Fitting an antibody to an ATP synthase delta/epsilon domain

This site mixes exposed leucines and isoleucines with acidic and basic side chains, mostly on beta strands. A binder must cover the greasy patches without stranding a charge. The target is the ATP synthase F1 complex delta/epsilon subunit N-terminal domain-containing protein of a Bacteroidales bacterium.

Target: MSIYVELINPTKIIYKGEVDTIWLPGIVSPFQVLPNHAPLLSVLDKGTIKIKINDQFKNFDIDGGIVEVKNNKLRVLID

Starting antibody Fv: VH: EVQLEESGGGLVTPGGSLRLSCAASGYSFEYQLMSWVRQTPEKRLEWVAFIISEDLFNSYPDTVKGRFTISRDDAKNTLYLQMSSLQSEDTAMYYCTRGYNLRIDYWGRGTTLTVSS VL: QAVVTQESALTTSPGETVTLTCRSSTGAVTKRHSPNWVQEKPDHLFTGLIGAKNKRFAGVPVRFSGSLIGGKAALTITGAQTEDEAIYFCALWINNLWVFGGGTKLTVL

This is the structural model for those sequences.
Amino acid sequence: MSIYVELINPTKIIYKGEVDTIWLPGIVSPFQVLPNHAPLLSVLDKGTIKIKINDQFKNFDIDGGIVEVKNNKLRVLID
Amino acid sequence: EVQLEESGGGLVTPGGSLRLSCAASGYSFEYQLMSWVRQTPEKRLEWVAFIISEDLFNSYPDTVKGRFTISRDDAKNTLYLQMSSLQSEDTAMYYCTRGYNLRIDYWGRGTTLTVSS
Amino acid sequence: QAVVTQESALTTSPGETVTLTCRSSTGAVTKRHSPNWVQEKPDHLFTGLIGAKNKRFAGVPVRFSGSLIGGKAALTITGAQTEDEAIYFCALWINNLWVFGGGTKLTVL
């Protein structure tokens, strides 16, 4: 089971693909999104987005943004 | 150079329907947050809808939820507001707004909706 | 139910510094509320000034600045000019909704 993720900044899509899970720097506290997560729209703080793909991890540092998730699709608009 | 032009306003009787359009020009990056904001006759600004993506998330205040639908066609750089079950309280000047993320940067000149018998 | 409150009117003179405030009924205003400031001039001309608390939009004069002061969002005009006479609205992002204040009428005499 996977989540389709897009990480987008003002000029381009910097990452897209299926992932196992993703950790996000929520404005209140960090949180994780697993497959079949309930619909969510949240503000992100400065921090690190972490993606797990099988046994590998990828990190993306951001200055903030917004995340929307619904129906195993997740999109981050990065500041 | 971003320009926003609303259209589709007019006079409607209570219970009627109307569709507003907003054409954007000058810059077209499809991941812009778009909104409809209205100014009432009492000069209050009220947010009525926003949309980030065609297929993921849009939102409405309780006052219009179930009656208004926001949508966008990124290929045409056009934002829509479909309104139904219109009431006198919906009378306002309707503005299209645009910005990246949580920014209300660009405003159109507005289009007038009057709901009256 | 969140209510965003602004001064109804303020008067200043050319060259003076004036600060408009914006507060939320839900508590202190922080960066998570993404304060925005919008100027309305006749006839129904709306112009975004400040977003994300303190980010001045392109083309906005440097005399306009945004900040957080004492749990409120603030718009400061340093060296007010007669053309700054306008209505100023703030907007706060609260519980995934934009909530506008009632607007402040700024008079410059």

Every structure and effect on binding here comes from computation, not experiment. Numbering is sequential along each chain. Antibody residues are marked heavy or light, as are all mutations; other residues are the target's. Each variant is compared with the parent, the best design so far.

1. Problem: Does heavy p.Asn101Ser, in CDR-H3, help or harm predicted binding? Solution: It helps, and becomes the parent. Asparagine hydrogen-bonds to Asp79 and the Leu77 backbone, while the shorter serine simply rests against Leu77. Losing those bonds does not explain the gain.

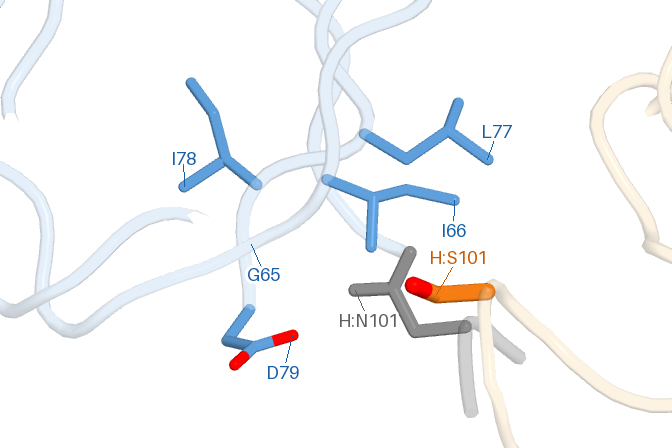
Heavy p.Asn101Ser beside Leu77 and Asp79, with the old side chain gray, the new one orange and target residues blue. These views use one predicted model apiece and draw its polar contacts as dashes; the text counts only contacts that most of the models share.

2. Problem: Does heavy p.Ser53Gly, in CDR-H2, undermine the parent's modelled binding? Solution: No, it keeps pace, and the parent stays. Glycine gives up serine's hydrogen bond to Arg75 and only grazes Glu68 and Arg75, suggesting that this bond contributes little.

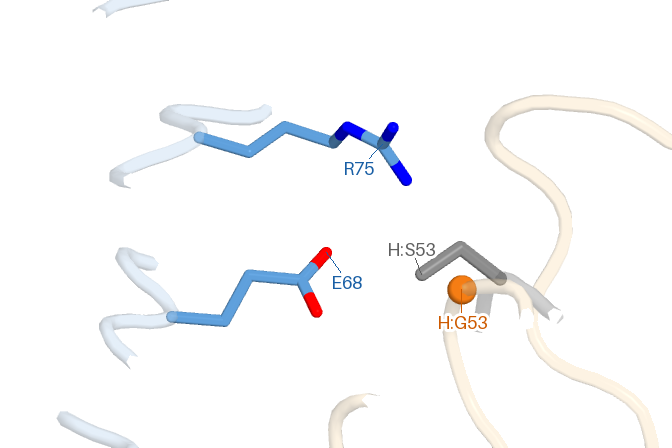
Heavy p.Ser53Gly near Glu68 and Arg75.

3. Problem: Is heavy p.Phe57Tyr/p.Tyr100Asp a gain or a loss for predicted binding? Solution: Seemingly a large loss. In CDR-H2, heavy Tyr57 keeps Leu41 and Glu68 but leaves Pro39 and Leu40. In CDR-H3, heavy Tyr100 lay against Asn9, Pro10, Leu77 and Ile78 and hydrogen-bonded to the Ile8 and Ile78 backbones; aspartate reaches only Pro10. A small charged group probably suits this largely nonpolar patch poorly, though neither mutation is isolated.

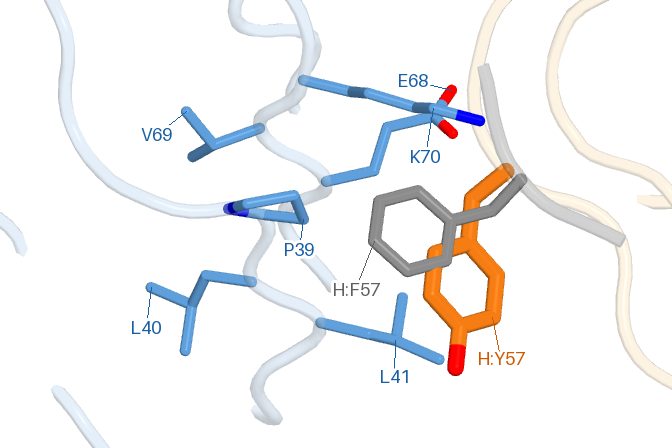
Heavy p.Phe57Tyr with Pro39, Leu40, Leu41 and Glu68.

4. Problem: Does heavy p.Tyr31Phe, in CDR-H1, help or harm computed binding? Solution: Neither, really, so the parent stands. Removing the hydroxyl costs a hydrogen bond to Glu6, and contact with Arg75 goes too. The ring still covers Ile8 and Ile13, which may be its main contribution.

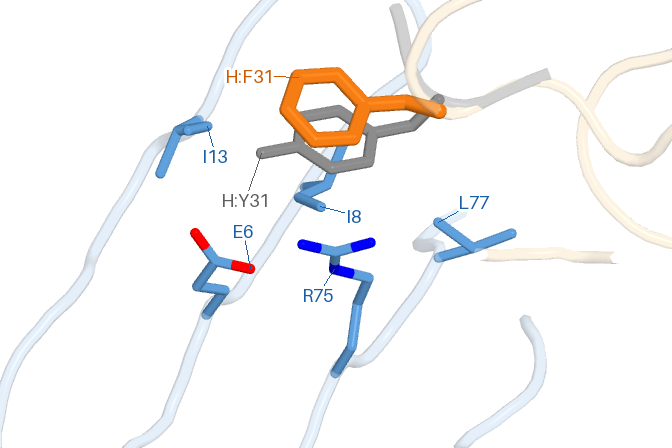
Heavy p.Tyr31Phe with Glu6, Ile8, Ile13 and Arg75.

5. Problem: Does heavy p.Tyr100His undermine what the parent is predicted to do well? Solution: No, it holds level without replacing the parent. Histidine loses the hydrogen bond to the Ile8 backbone but keeps the one to Ile78, and lies against Ile8, Asn9, Pro10 and Leu77. Another ring with a hydrogen-bond donor apparently serves here.

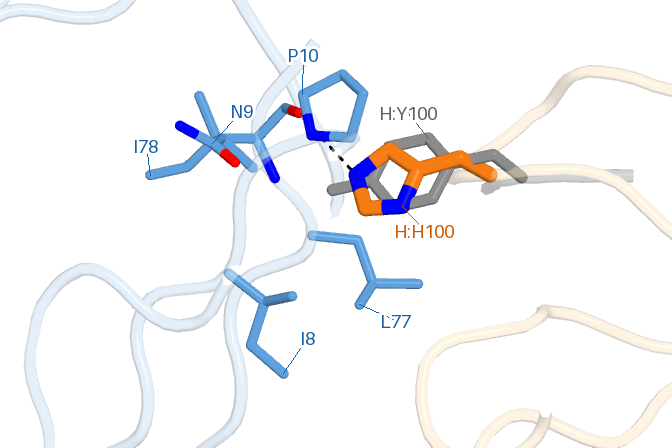
Heavy p.Tyr100His among Ile8, Pro10, Leu77 and Ile78.

6. Problem: Is heavy p.Ser101Ala/p.Arg103His, both in CDR-H3, a gain or a loss for modelled binding? Solution: Seemingly a loss. Alanine only brushes Leu77, where serine rested, and histidine reduces arginine's salt bridge with Asp79 to a hydrogen bond. Weaker charge pairing is a plausible cause, but the two effects cannot be separated.

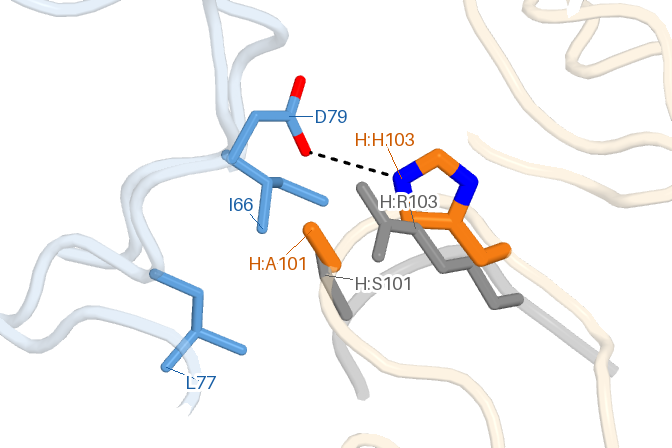
Heavy p.Ser101Ala/p.Arg103His near Ile66, Leu77 and Asp79.

7. Problem: Do heavy p.Ile52Arg and light p.Asn96Phe together help or harm predicted binding? Solution: They harm it. In CDR-H2, arginine forms a salt bridge with Glu68 but abandons isoleucine's contact with Leu41. In CDR-L3, phenylalanine still touches Leu41 but cannot make asparagine's hydrogen bond to its backbone. Heavy Asp55 also loses its salt bridge with Lys73. Either mutation could be responsible.

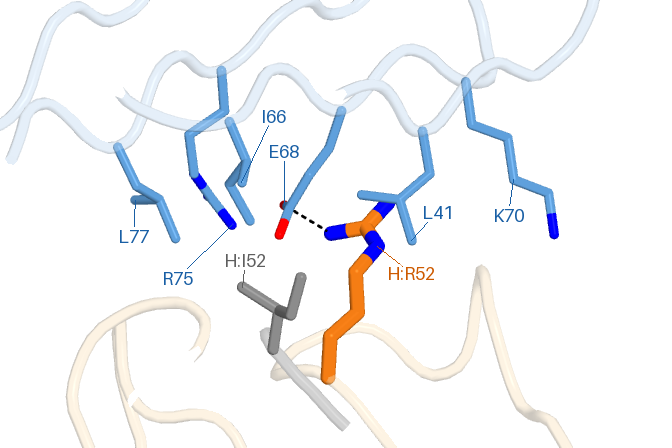
Heavy p.Ile52Arg near Leu41 and Glu68.

8. Problem: Does heavy p.Phe29Val/p.Tyr31Phe/p.Tyr100Trp/p.Leu102Ala undermine the parent's computed binding? Solution: Yes, severely. Heavy position 29, in CDR-H1, has no lasting contact before or after. Heavy Phe31 loses Glu6 and Ile13, while heavy Trp100 covers much the same patch as tyrosine. In CDR-H3, heavy Ala102 gives up leucine's contact with Ile66. That lost nonpolar cover is one suspect among four mutations.

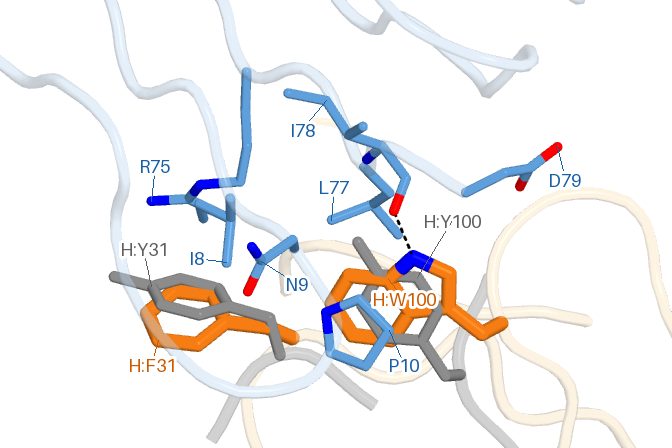
Heavy p.Tyr31Phe/p.Tyr100Trp with Ile8, Pro10, Arg75 and Leu77.

9. Problem: Is heavy p.Leu102Phe a gain or a loss for predicted binding? Solution: Seemingly a large loss. The ring keeps Ile66 and adds Val43, yet light Asn96 loses both its packing and its hydrogen bond with Leu41. A broad, rigid side chain may disturb the fit nearby.

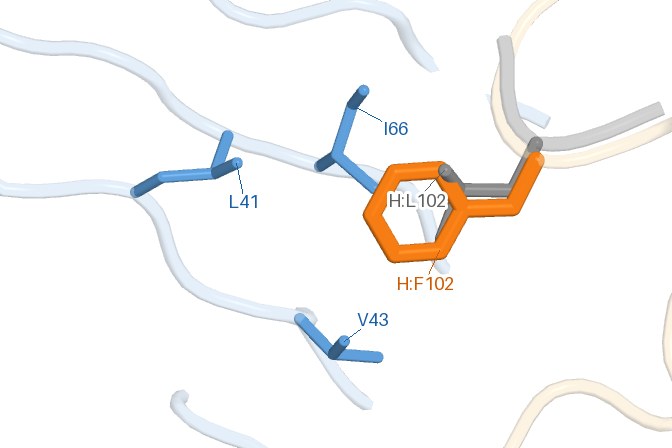
Heavy p.Leu102Phe with Leu41, Val43 and Ile66.

10. Problem: Does heavy p.Leu56Gln/p.Ser101Asn help or harm modelled binding? Solution: It harms it. In CDR-H2, glutamine keeps leucine's contact with Glu68 but loses Lys70, and the heavy Asp55 bridge to Lys73 disappears. Asparagine restores its hydrogen bonds to Leu77 and Asp79. Since it already fared worse than serine, glutamine need not be at fault.

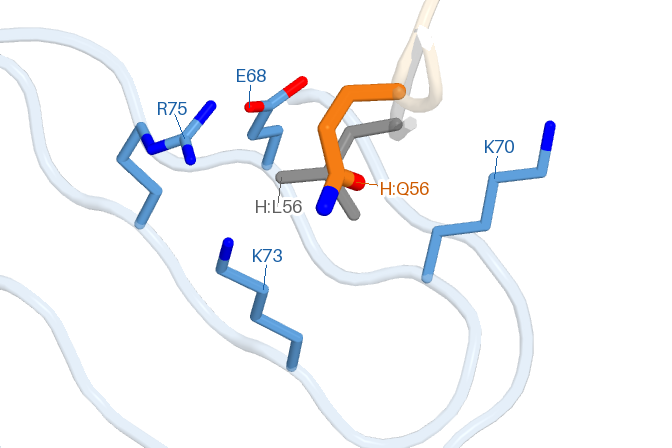
Heavy p.Leu56Gln near Glu68, Lys70 and Lys73.

11. Problem: Does heavy p.Ile52Lys undermine the parent's predicted binding? Solution: Yes, it does. Like arginine, lysine pairs with Glu68 and leaves Leu41, and this time the mutation is isolated. The salt bridge probably fails to repay the cost of confining a long, charged chain where a compact one sat.

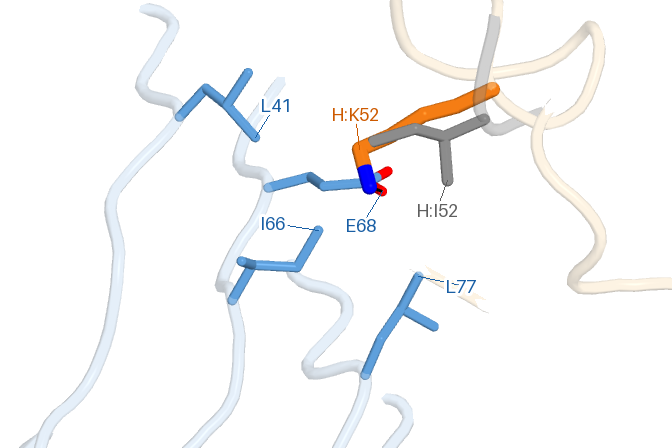
Heavy p.Ile52Lys near Leu41 and Glu68.

12. Problem: Is light p.Trp93Arg, in CDR-L3, a gain or a loss for computed binding? Solution: Seemingly a large loss. Tryptophan only skims Leu41 and Val43, and arginine skims Leu41 alone, while light Asn96 loses its hold on Leu41. The ring may brace neighboring loops, and a charge is an unlikely partner for these nonpolar residues.

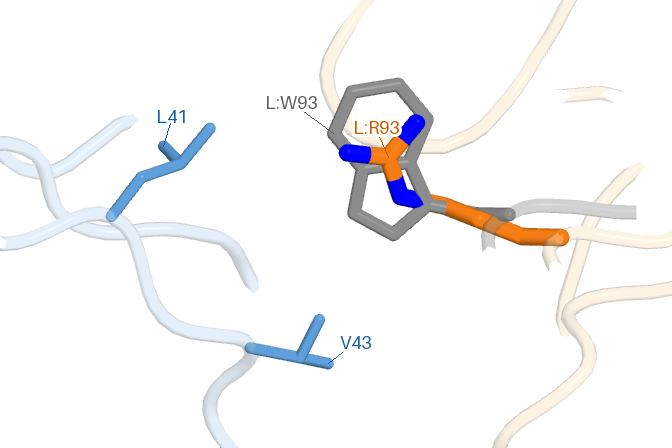
Light p.Trp93Arg beside Leu41 and Val43.

13. Problem: Does heavy p.Glu54Asp/p.Tyr100Trp help or harm predicted binding? Solution: It helps, and both mutations enter the parent. Neither acid at heavy position 54, in CDR-H2, makes lasting contact. Tryptophan covers Ile8, Asn9, Pro10 and Leu77 and, of tyrosine's hydrogen bonds, keeps the one to the Ile78 backbone. Its broader ring may fit better, but the credit cannot be divided.

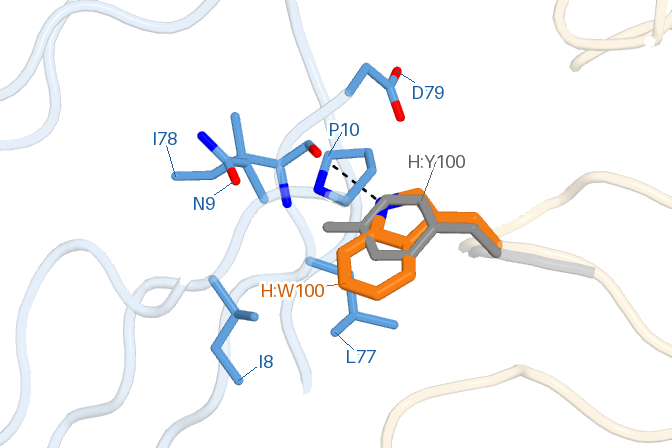
Heavy p.Tyr100Trp with Ile8, Pro10, Leu77 and Ile78.

14. Problem: Does heavy p.Ser101Phe undermine the parent's modelled binding? Solution: Yes, severely. Phenylalanine presses against Gly65, Ile66, Leu77 and Asp79, which serine now only grazes, while heavy Phe57 loses Pro39 and Leu40. The rigid ring may shift the antibody and shield Asp79 from water without pairing its charge.

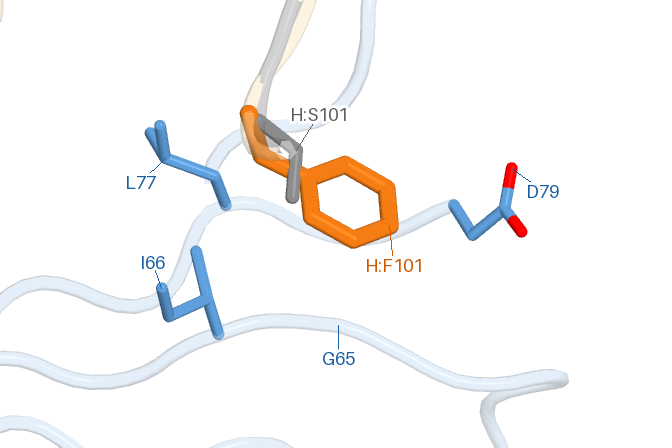
Heavy p.Ser101Phe among Gly65, Ile66, Leu77 and Asp79.

15. Problem: Is heavy p.Ile52Thr/p.Leu56Gln/p.Ser101Arg with light p.Arg32Gly a gain or a loss for predicted binding? Solution: Seemingly a gain, and all four enter the parent. Threonine touches Leu41 and adds a hydrogen bond to Glu68. Glutamine retains only Lys70 among leucine's partners. Heavy Arg101 lies along Gly65, Ile66, Leu77 and Ile78 and forms a salt bridge with Asp79. In CDR-L1, glycine largely relinquishes Ile27. Light Asn96 loses Leu41, so that contact appears dispensable here. Arginine's flexible stem and charged tip plausibly suit its mixed surroundings, though no mutation is isolated.

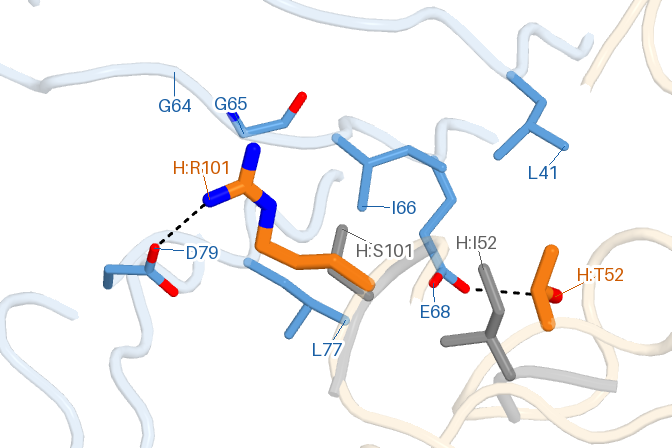
Heavy p.Ile52Thr/p.Ser101Arg with Leu41, Ile66, Glu68, Leu77 and Asp79.

16. Problem: Does heavy p.Asp54Phe/p.Arg101His help or harm computed binding? Solution: It harms it. In this parent, heavy Asp54 pairs with Lys73, despite lying near the like-charged Glu68. Phenylalanine instead lies against Glu68, Lys73, Leu74 and Arg75. Histidine touches Ile66, Leu77 and Asp79 but forms no salt bridge. Losing both charge pairs probably outweighs the added packing.

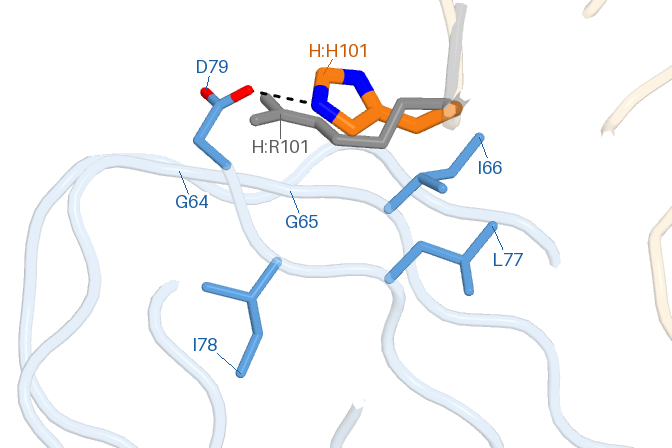
Heavy p.Arg101His near Ile66, Leu77 and Asp79.

The best design is variant 15, with a confidently modelled interface and predicted binding far better than the start's. It carries heavy p.Ile52Thr/p.Glu54Asp/p.Leu56Gln/p.Tyr100Trp/p.Asn101Arg and light p.Arg32Gly.

Final sequence: VH: EVQLEESGGGLVTPGGSLRLSCAASGYSFEYQLMSWVRQTPEKRLEWVAFITSDDQFNSYPDTVKGRFTISRDDAKNTLYLQMSSLQSEDTAMYYCTRGWRLRIDYWGRGTTLTVSS VL: QAVVTQESALTTSPGETVTLTCRSSTGAVTKGHSPNWVQEKPDHLFTGLIGAKNKRFAGVPVRFSGSLIGGKAALTITGAQTEDEAIYFCALWINNLWVFGGGTKLTVL

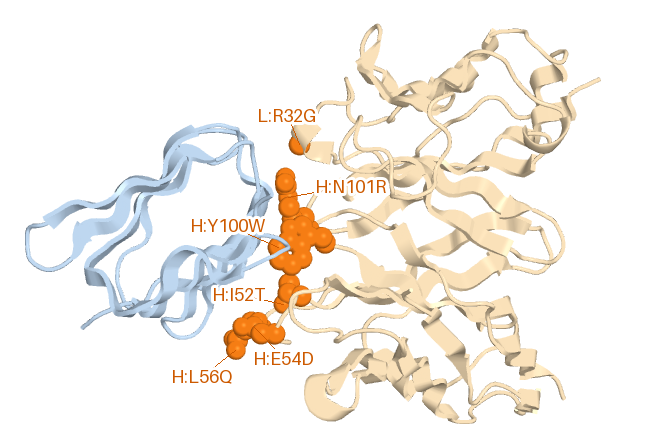
The final complex, target pale blue and antibody pale orange, with side chains that differ from the start as orange spheres.

What does this target want? The predictions favor nonpolar cover in the middle, with matched charges around it. Heavy position 100 suits a ring that covers Ile8, Pro10 and Leu77 and donates a hydrogen bond to the Ile78 backbone. Aromatics at heavy 31 cover Ile8, and those at heavy 50 and 57 cover Leu41. Leucine at heavy 102 fits Ile66, and light Trp93 is worth keeping despite its faint contact.

Among polar partners, the favored design sets compact heavy Thr52 against Glu68, heavy Arg101 and Arg103 against Asp79, heavy Asp54 against Lys73, and light Lys31 against Asp45, though none of these pairings is tested alone. The predictions argue against long cations at heavy 52, phenylalanine at heavy 101 or 102, arginine at light 93 and, less certainly, aspartate at heavy 100.